# Minibinder design against S-adenosylmethionine decarboxylase proenzyme

Target, S-adenosylmethionine decarboxylase proenzyme from Pseudomonadota: MNALARLGMVSESPSENQTTTVSVEPAKDYFVERDGIKYAGMHLLIDLWGASNLDSPELIDKTLCAGAIEAGATILHHHFHHFTPNGGVSGVVVLAESHISIHTWPERNFAALDVFMCGVCDPYKVIPFLREAFKPTHVQVNEQKRGLIA

Starting binder: SKHFNKKLSDKEQIKLIREFLDENEELFKFFEENYKQFKKDKKKNKKLTDSMFYKPFVEVFRKIYYEKHGYEVSPDIFEKVLKEELKKRKR

All structures and binding effects described here are computed predictions that only experiments could confirm.

## Helix 3 and the target's sheet

The first design combines His3Lys, Val60Asn and Lys63Trp, and is predicted to bind far worse than the parent sequence. In the parent, Lys63 on helix 3 hydrogen-bonds to target Ser101 and forms a salt bridge with target Asp114, while Val60 grazes the sheet and loop residue His3 makes no lasting contact. The variant has no reliable pose. A bulky, uncharged indole beside a newly polar position 60 may fit the sheet poorly.

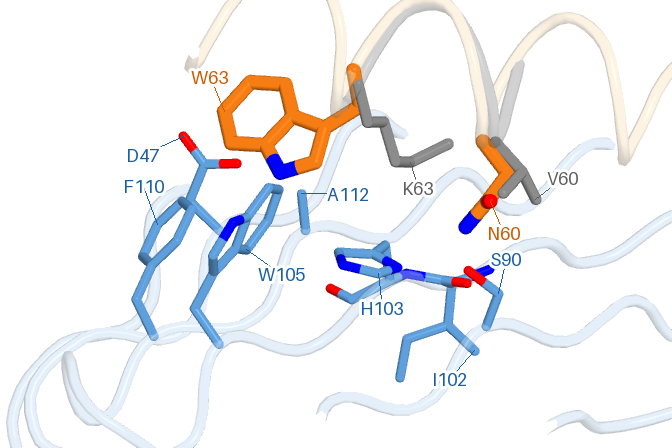
Lys63Trp and Val60Asn overlaid on the parent pose near target Ser90, His103 and Trp105, with old side chains gray, new ones orange and target residues blue. These views use one predicted model apiece and draw its polar contacts as dashes; a bond that most other predictions lack is treated as absent in the text.

## Helix 2 and the histidine-rich strand

With Asn34His, Asp41Ser and Glu67Asp, predicted affinity is much lower. Binder Asn34 and Asp41, both on helix 2, normally hydrogen-bond to target His77, and Glu67 on helix 3 pairs with target Arg108. No dependable placement emerges, perhaps because the shorter serine and aspartate cannot reach their partners and histidine crowds the strand.

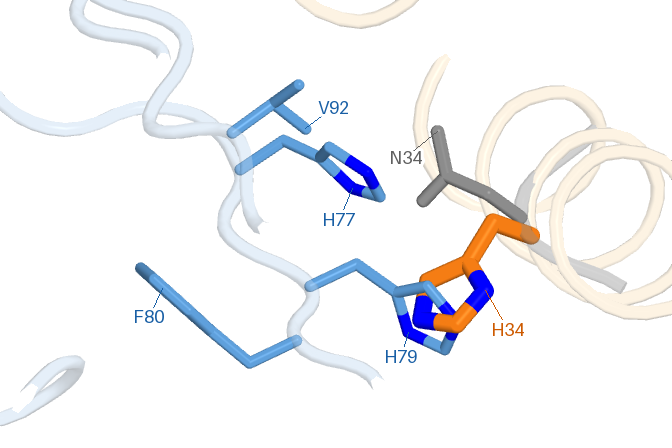
Asn34His overlaid on the parent pose beside target His77, His79 and Phe80.

Phe30Met with Glu33Pro gives a far poorer predicted binder. The parent's Phe30 ring lies across target His79, Phe80, His81, Phe83 and Ser90, whereas Glu33 only brushes the strand. The variant's position is uncertain. Methionine lacks the flat aromatic face, and a proline within helix 2 probably distorts it.

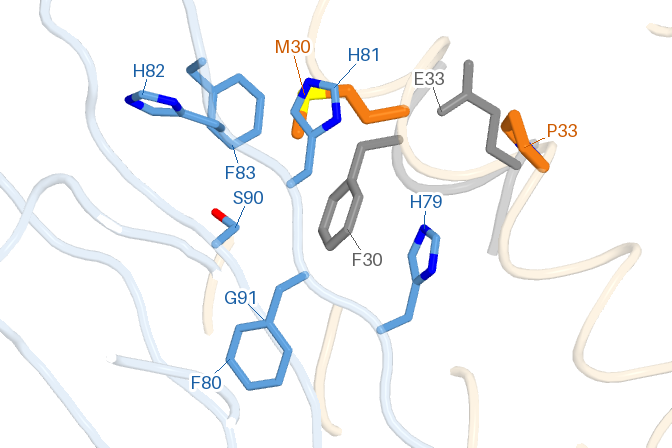
Phe30Met and Glu33Pro overlaid on the parent pose near target His79, His81 and Phe83.

Lys2Pro, Asn34Ser and Pro56Ala together are predicted to bind far better, and this design becomes the parent sequence. Binder Ser34 hydrogen-bonds to target His79, where the asparagine bonded to His77. Ala56 keeps the proline's packing against target Val92 and His99, and binder Lys63 gains contact with target Ile102. Position 2 stays off the interface. Alanine may make helix 3 more regular and serine may sit closer to the strand, but their contributions cannot be separated.

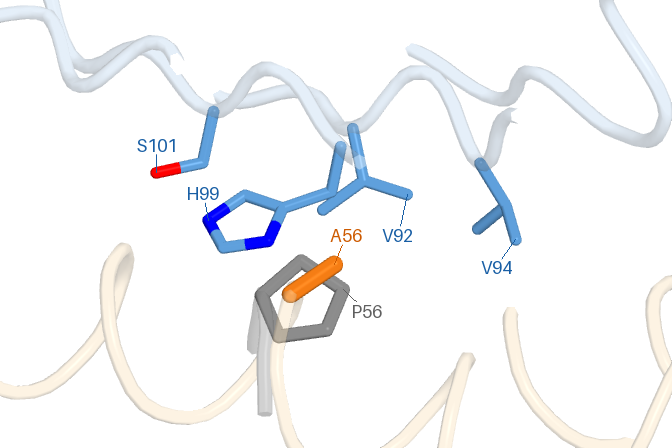
Pro56Ala beside target Val92, Val94 and His99.

## Both helices across the sheet

A design carrying Leu27Ala, Val60Tyr and Glu67Lys is far inferior by the score. Binder Ala27 still touches target Phe83, and Tyr60 adds a hydrogen bond to target Ser90. However, Lys67 gives up the salt bridge to target Arg108, and binder Ser34 loses its bond to target His79. Placing a positive charge near the arginine is a plausible cost, as is fitting a large ring where valine sat.

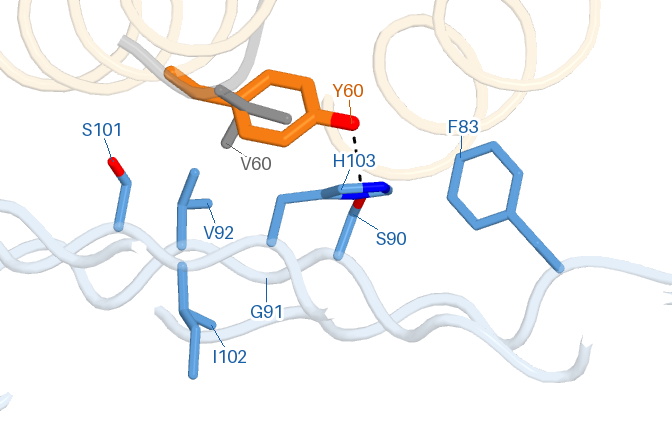
Val60Tyr near target Ser90, Gly91 and Val92.

Phe30Tyr and Phe38Tyr leave predicted binding about the same, so the parent is kept. Binder Tyr30 retains most of the ring's packing and hydrogen-bonds to the backbone of target His79, but no longer touches Phe83. Tyr38 rests on target His77 just as phenylalanine does. These helix 2 sites appear to tolerate an added hydroxyl without profiting from it.

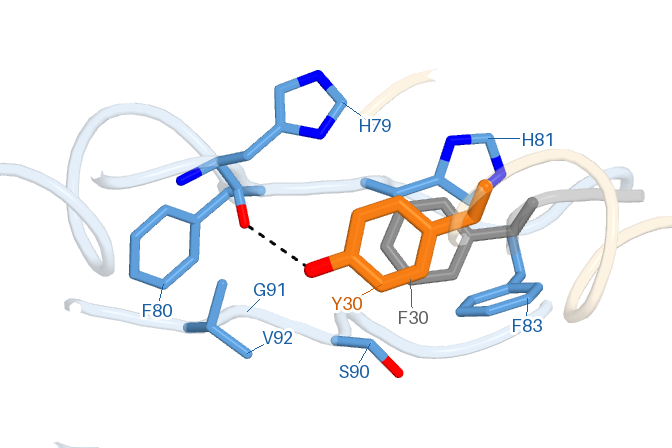
Phe30Tyr among target His79, Phe80, His81 and Phe83.

Predicted affinity falls sharply with Phe30Trp and Glu33Met. Binder Trp30 hydrogen-bonds to target His79 and reaches Gly91 while leaving Phe83. Met33 loses the glutamate's faint contact with the strand, and binder Glu67 stops packing against target Arg108. These modest changes do not readily explain so large a drop, though the indole may be too big for the site.

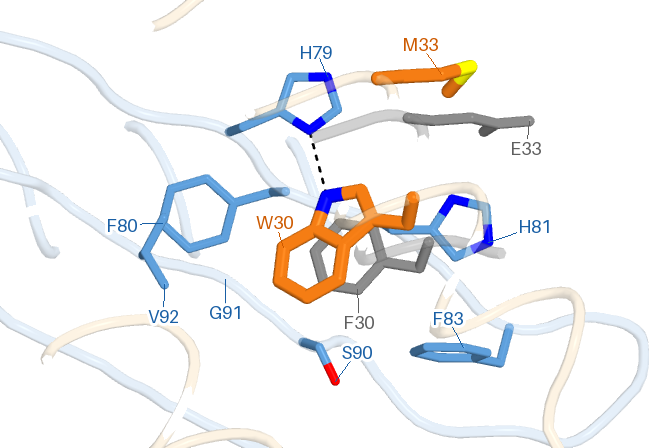
Phe30Trp and Glu33Met near target His79, His81 and Gly91.

## The length of helix 3

Glu59Phe and Glu67Arg are expected to hurt binding badly. Binder Phe59 removes a negative charge from beside target Asp114 and packs against that residue and Leu113, which looks favorable. Arg67, though, keeps only the contact with target Trp105 and loses the salt bridge to Arg108. As with lysine here, the charge reversal may outweigh any gain elsewhere.

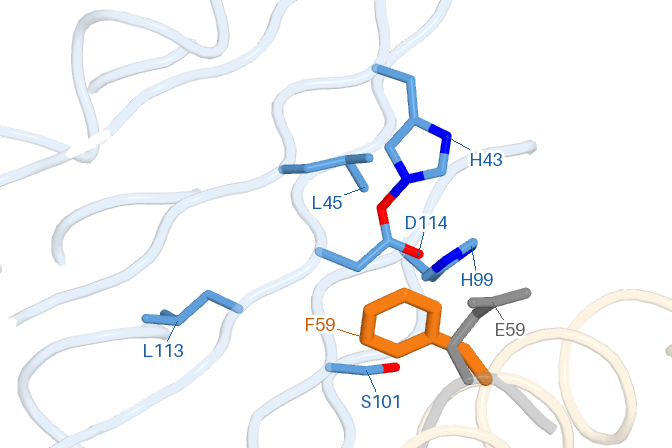
Glu59Phe near target His99, Leu113 and Asp114.

The design with Met52Leu and Ile64Val is a better predicted binder, and both edits pass into the parent sequence. Leu52 packs against target Glu97 and Val64 against target His103, as their predecessors did. The gains lie elsewhere: binder Phe30 reaches target Gly91, Ser34 adds a hydrogen bond to target His77, and Lys47 touches target Leu76. More compact side chains on helix 3 may let the whole binder settle closer.

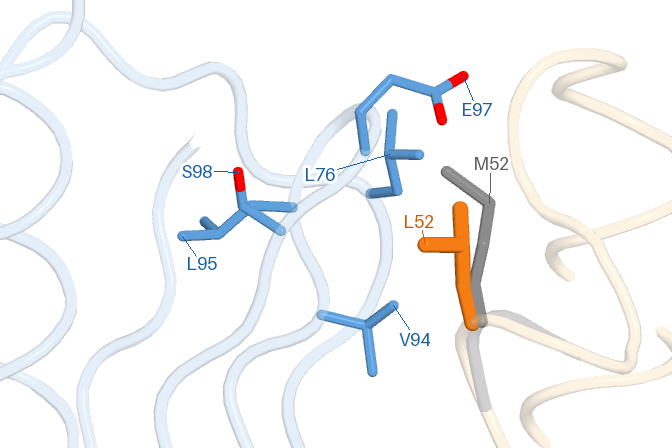
Met52Leu near target Val94 and Glu97, with the old binder overlaid on the new pose.

Combining Phe53Gln, Val60Gln and Lys63Ser makes predicted binding much worse. In the parent, Phe53 leans on target His77, Val60 skims the sheet, and Lys63 stretches across target Ser101, Ile102, His103, Ala112 and Leu113 while pairing with Asp114. The variant cannot be placed with confidence. Serine is too short to cover that surface, and the glutamines probably weaken the helix's hydrophobic face.

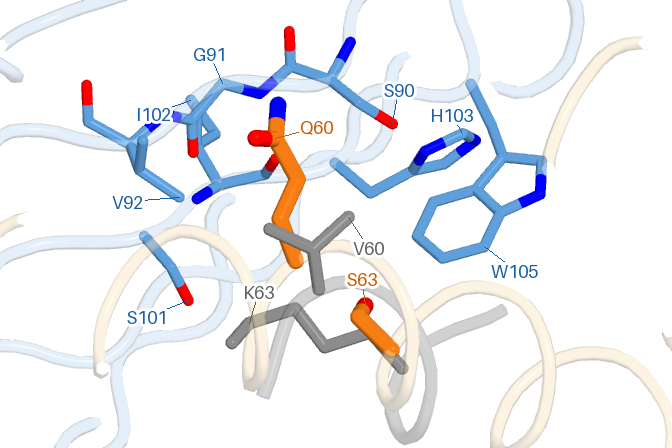
Lys63Ser and Val60Gln overlaid on the parent pose near target Val92, Ser101 and His103.

Lys46Pro, Glu59Ser and Lys63Ile produce essentially no change in predicted affinity and are not carried forward. Binder Ile63 loses the lysine's hydrogen bond and salt bridge but packs against target Ser101, Trp105, Ala112 and Leu113. Ser59 replaces a like-charge encounter with a hydrogen bond to target Asp114, and loop position 46 stays clear of the target. The edits may offset each other, suggesting that the lysine is dispensable when position 59 satisfies the aspartate.

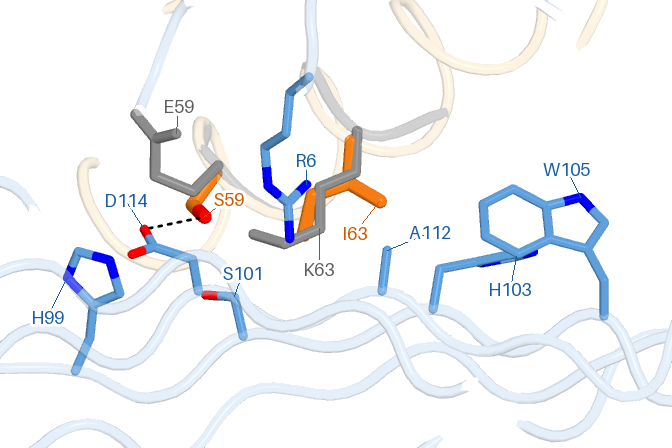
Lys63Ile and Glu59Ser near target Ser101, Trp105 and Asp114, with the old binder overlaid on the new pose.

## Helix 2, the connecting loop and their neighbors

The design with Glu26Ser, Phe30Ser and Lys44Phe is far inferior by the score. The parent's Glu26 hydrogen-bonds to target His81 and the backbone of Thr84, next to the patch that binder Phe30 covers, while Lys44 has no persistent partner. No trustworthy pose results, probably because small serines strip both reach and packing from this end of helix 2.

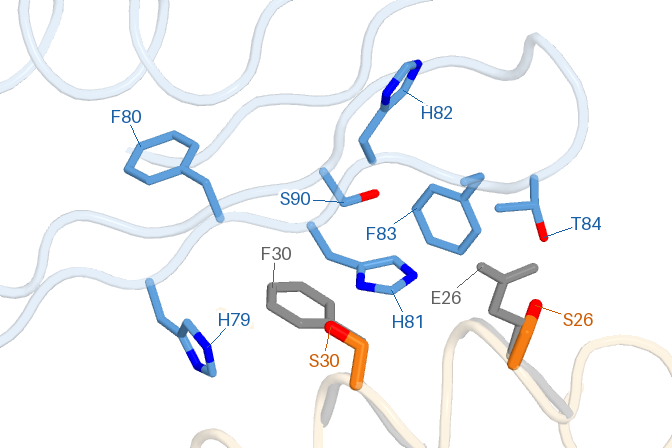
Phe30Ser and Glu26Ser overlaid on the parent pose near target His81, Phe83 and Thr84.

Asp41Thr, Asn45Leu and Lys47Phe yield a much poorer predicted binder, which docks differently. Binder Thr41 bonds to the backbone of target Ala96 instead of to His77, and Phe47 loses the lysine's contact with target Leu76. Leu45 moves from the edge of Leu76 to target Asp29, Tyr30, Phe31 and Cys118. A greasier loop and a lost His77 bond may together favor this other site.

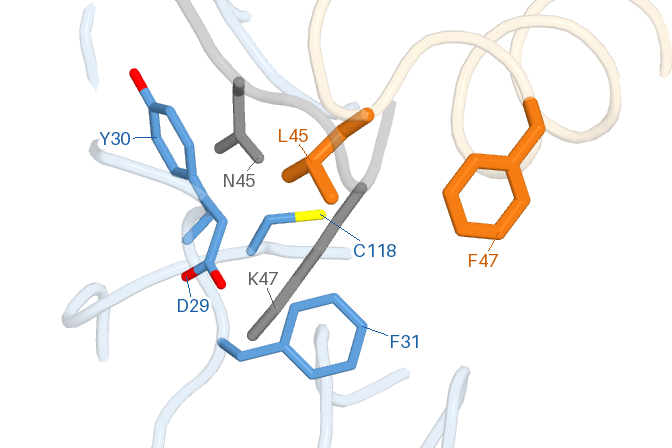
Asn45Leu and Lys47Phe with target Tyr30, Phe31 and Cys118, the old binder overlaid on the new pose.

With Asn45Glu, Lys63Phe and Val64Gly, the binder is predicted to bind far worse. Its Glu45 packs more fully on target Leu76, but Gly64 abandons target His103. Phe63 touches target His103, Trp105 and Ala112 without the lysine's polar bonds, and binder Glu26 and Ser34 lose hydrogen bonds to target His81 and His79. Glycine may loosen helix 3, and here no edit compensates at target Asp114.

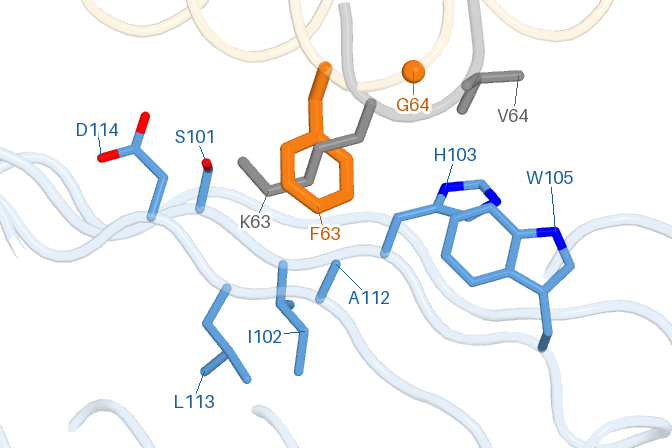
Lys63Phe and Val64Gly near target His103, Trp105 and Asp114.

Phe30Val, Lys44Leu and Glu59Arg are expected to hurt considerably, and the binder's placement becomes unreliable. Arg59 could in principle pair with target Asp114, but it also brings a positive charge close to binder Lys63. Position 44 has no steady contact to lose. The likelier problem is that valine cannot cover the patch around target His79 and His81 as the ring does.

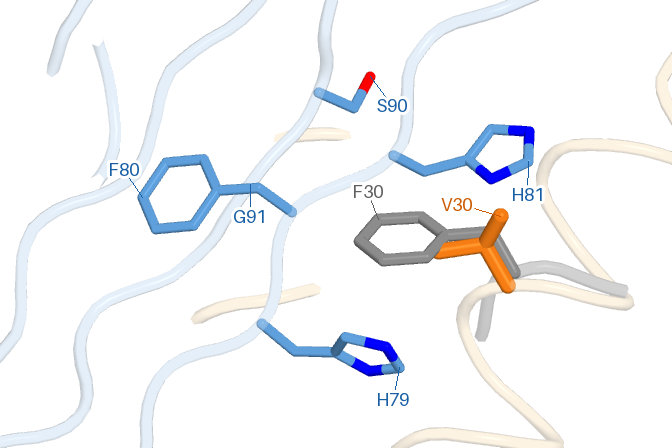
Phe30Val overlaid on the parent pose near target His79, His81 and Ser90.

Predicted affinity is far lower with Gln37Leu, Phe38Asn and Leu48Gln. In the parent, Leu48 nestles against target Leu76, His77 and Val94, Gln37 rests on His77, and Phe38 grazes it. The pose now shifts: binder Leu37 meets target Leu76, while Asn38 and Gln48 merely brush target Glu97 and Gly147, respectively. Binder Glu26 and Ser34 also lose hydrogen bonds. Making positions 38 and 48 polar may dissolve a hydrophobic cluster that holds the binder in register.

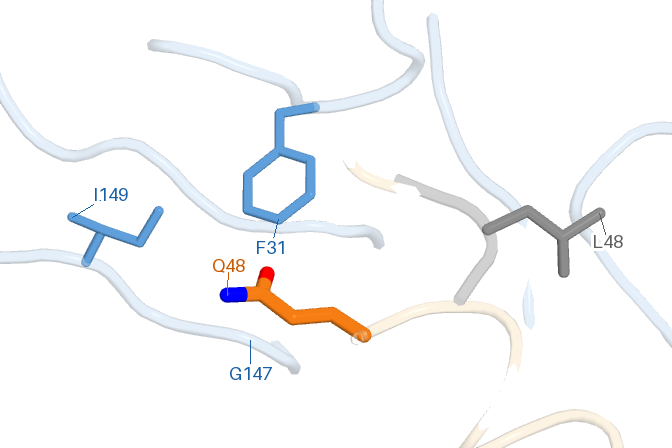
Leu48Gln with target Phe31, Gly147 and Ile149, the old binder overlaid on the new pose.

## The whole interface

The best design carries Lys2Pro, Asn34Ser, Met52Leu, Pro56Ala and Ile64Val. It has a confidently modelled interface and is predicted to bind far better than the starting binder.

Final sequence: SPHFNKKLSDKEQIKLIREFLDENEELFKFFEESYKQFKKDKKKNKKLTDSLFYKAFVEVFRKVYYEKHGYEVSPDIFEKVLKEELKKRKR

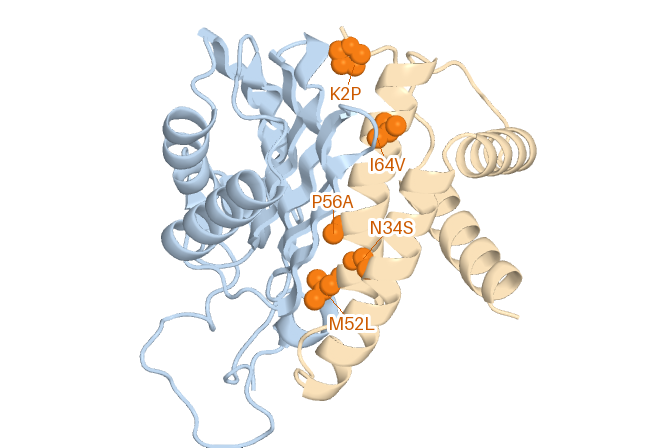
The final complex, with the target pale blue, the binder pale orange and side chains that differ from the start as orange spheres.

Since edits were always made in groups, preferences at single positions are inferences. On binder helix 2, the predictions favor phenylalanine or tyrosine at 30 over target His79 to His81, with Leu27 against target Phe83. They also favor polar partners for the target's histidines: Glu26 for His81, Ser34 for His77 and His79, and Asp41 for His77. The binder's loop does best with Leu48 against target Leu76 and Val94 and with polar residues at 45 and 47.

On binder helix 3, the predictions favor compact hydrophobic residues at 52, 56, 60 and 64, with Phe53 and Phe57 retained. Target Asp114 appears to want a polar partner, either binder Lys63 or Ser59 accompanied by Ile63, and target Arg108 is best met by binder Glu67. They disfavor small residues or tryptophan at 30, aromatics at 63, positive charge at 67, and proline or glycine in the body of either helix.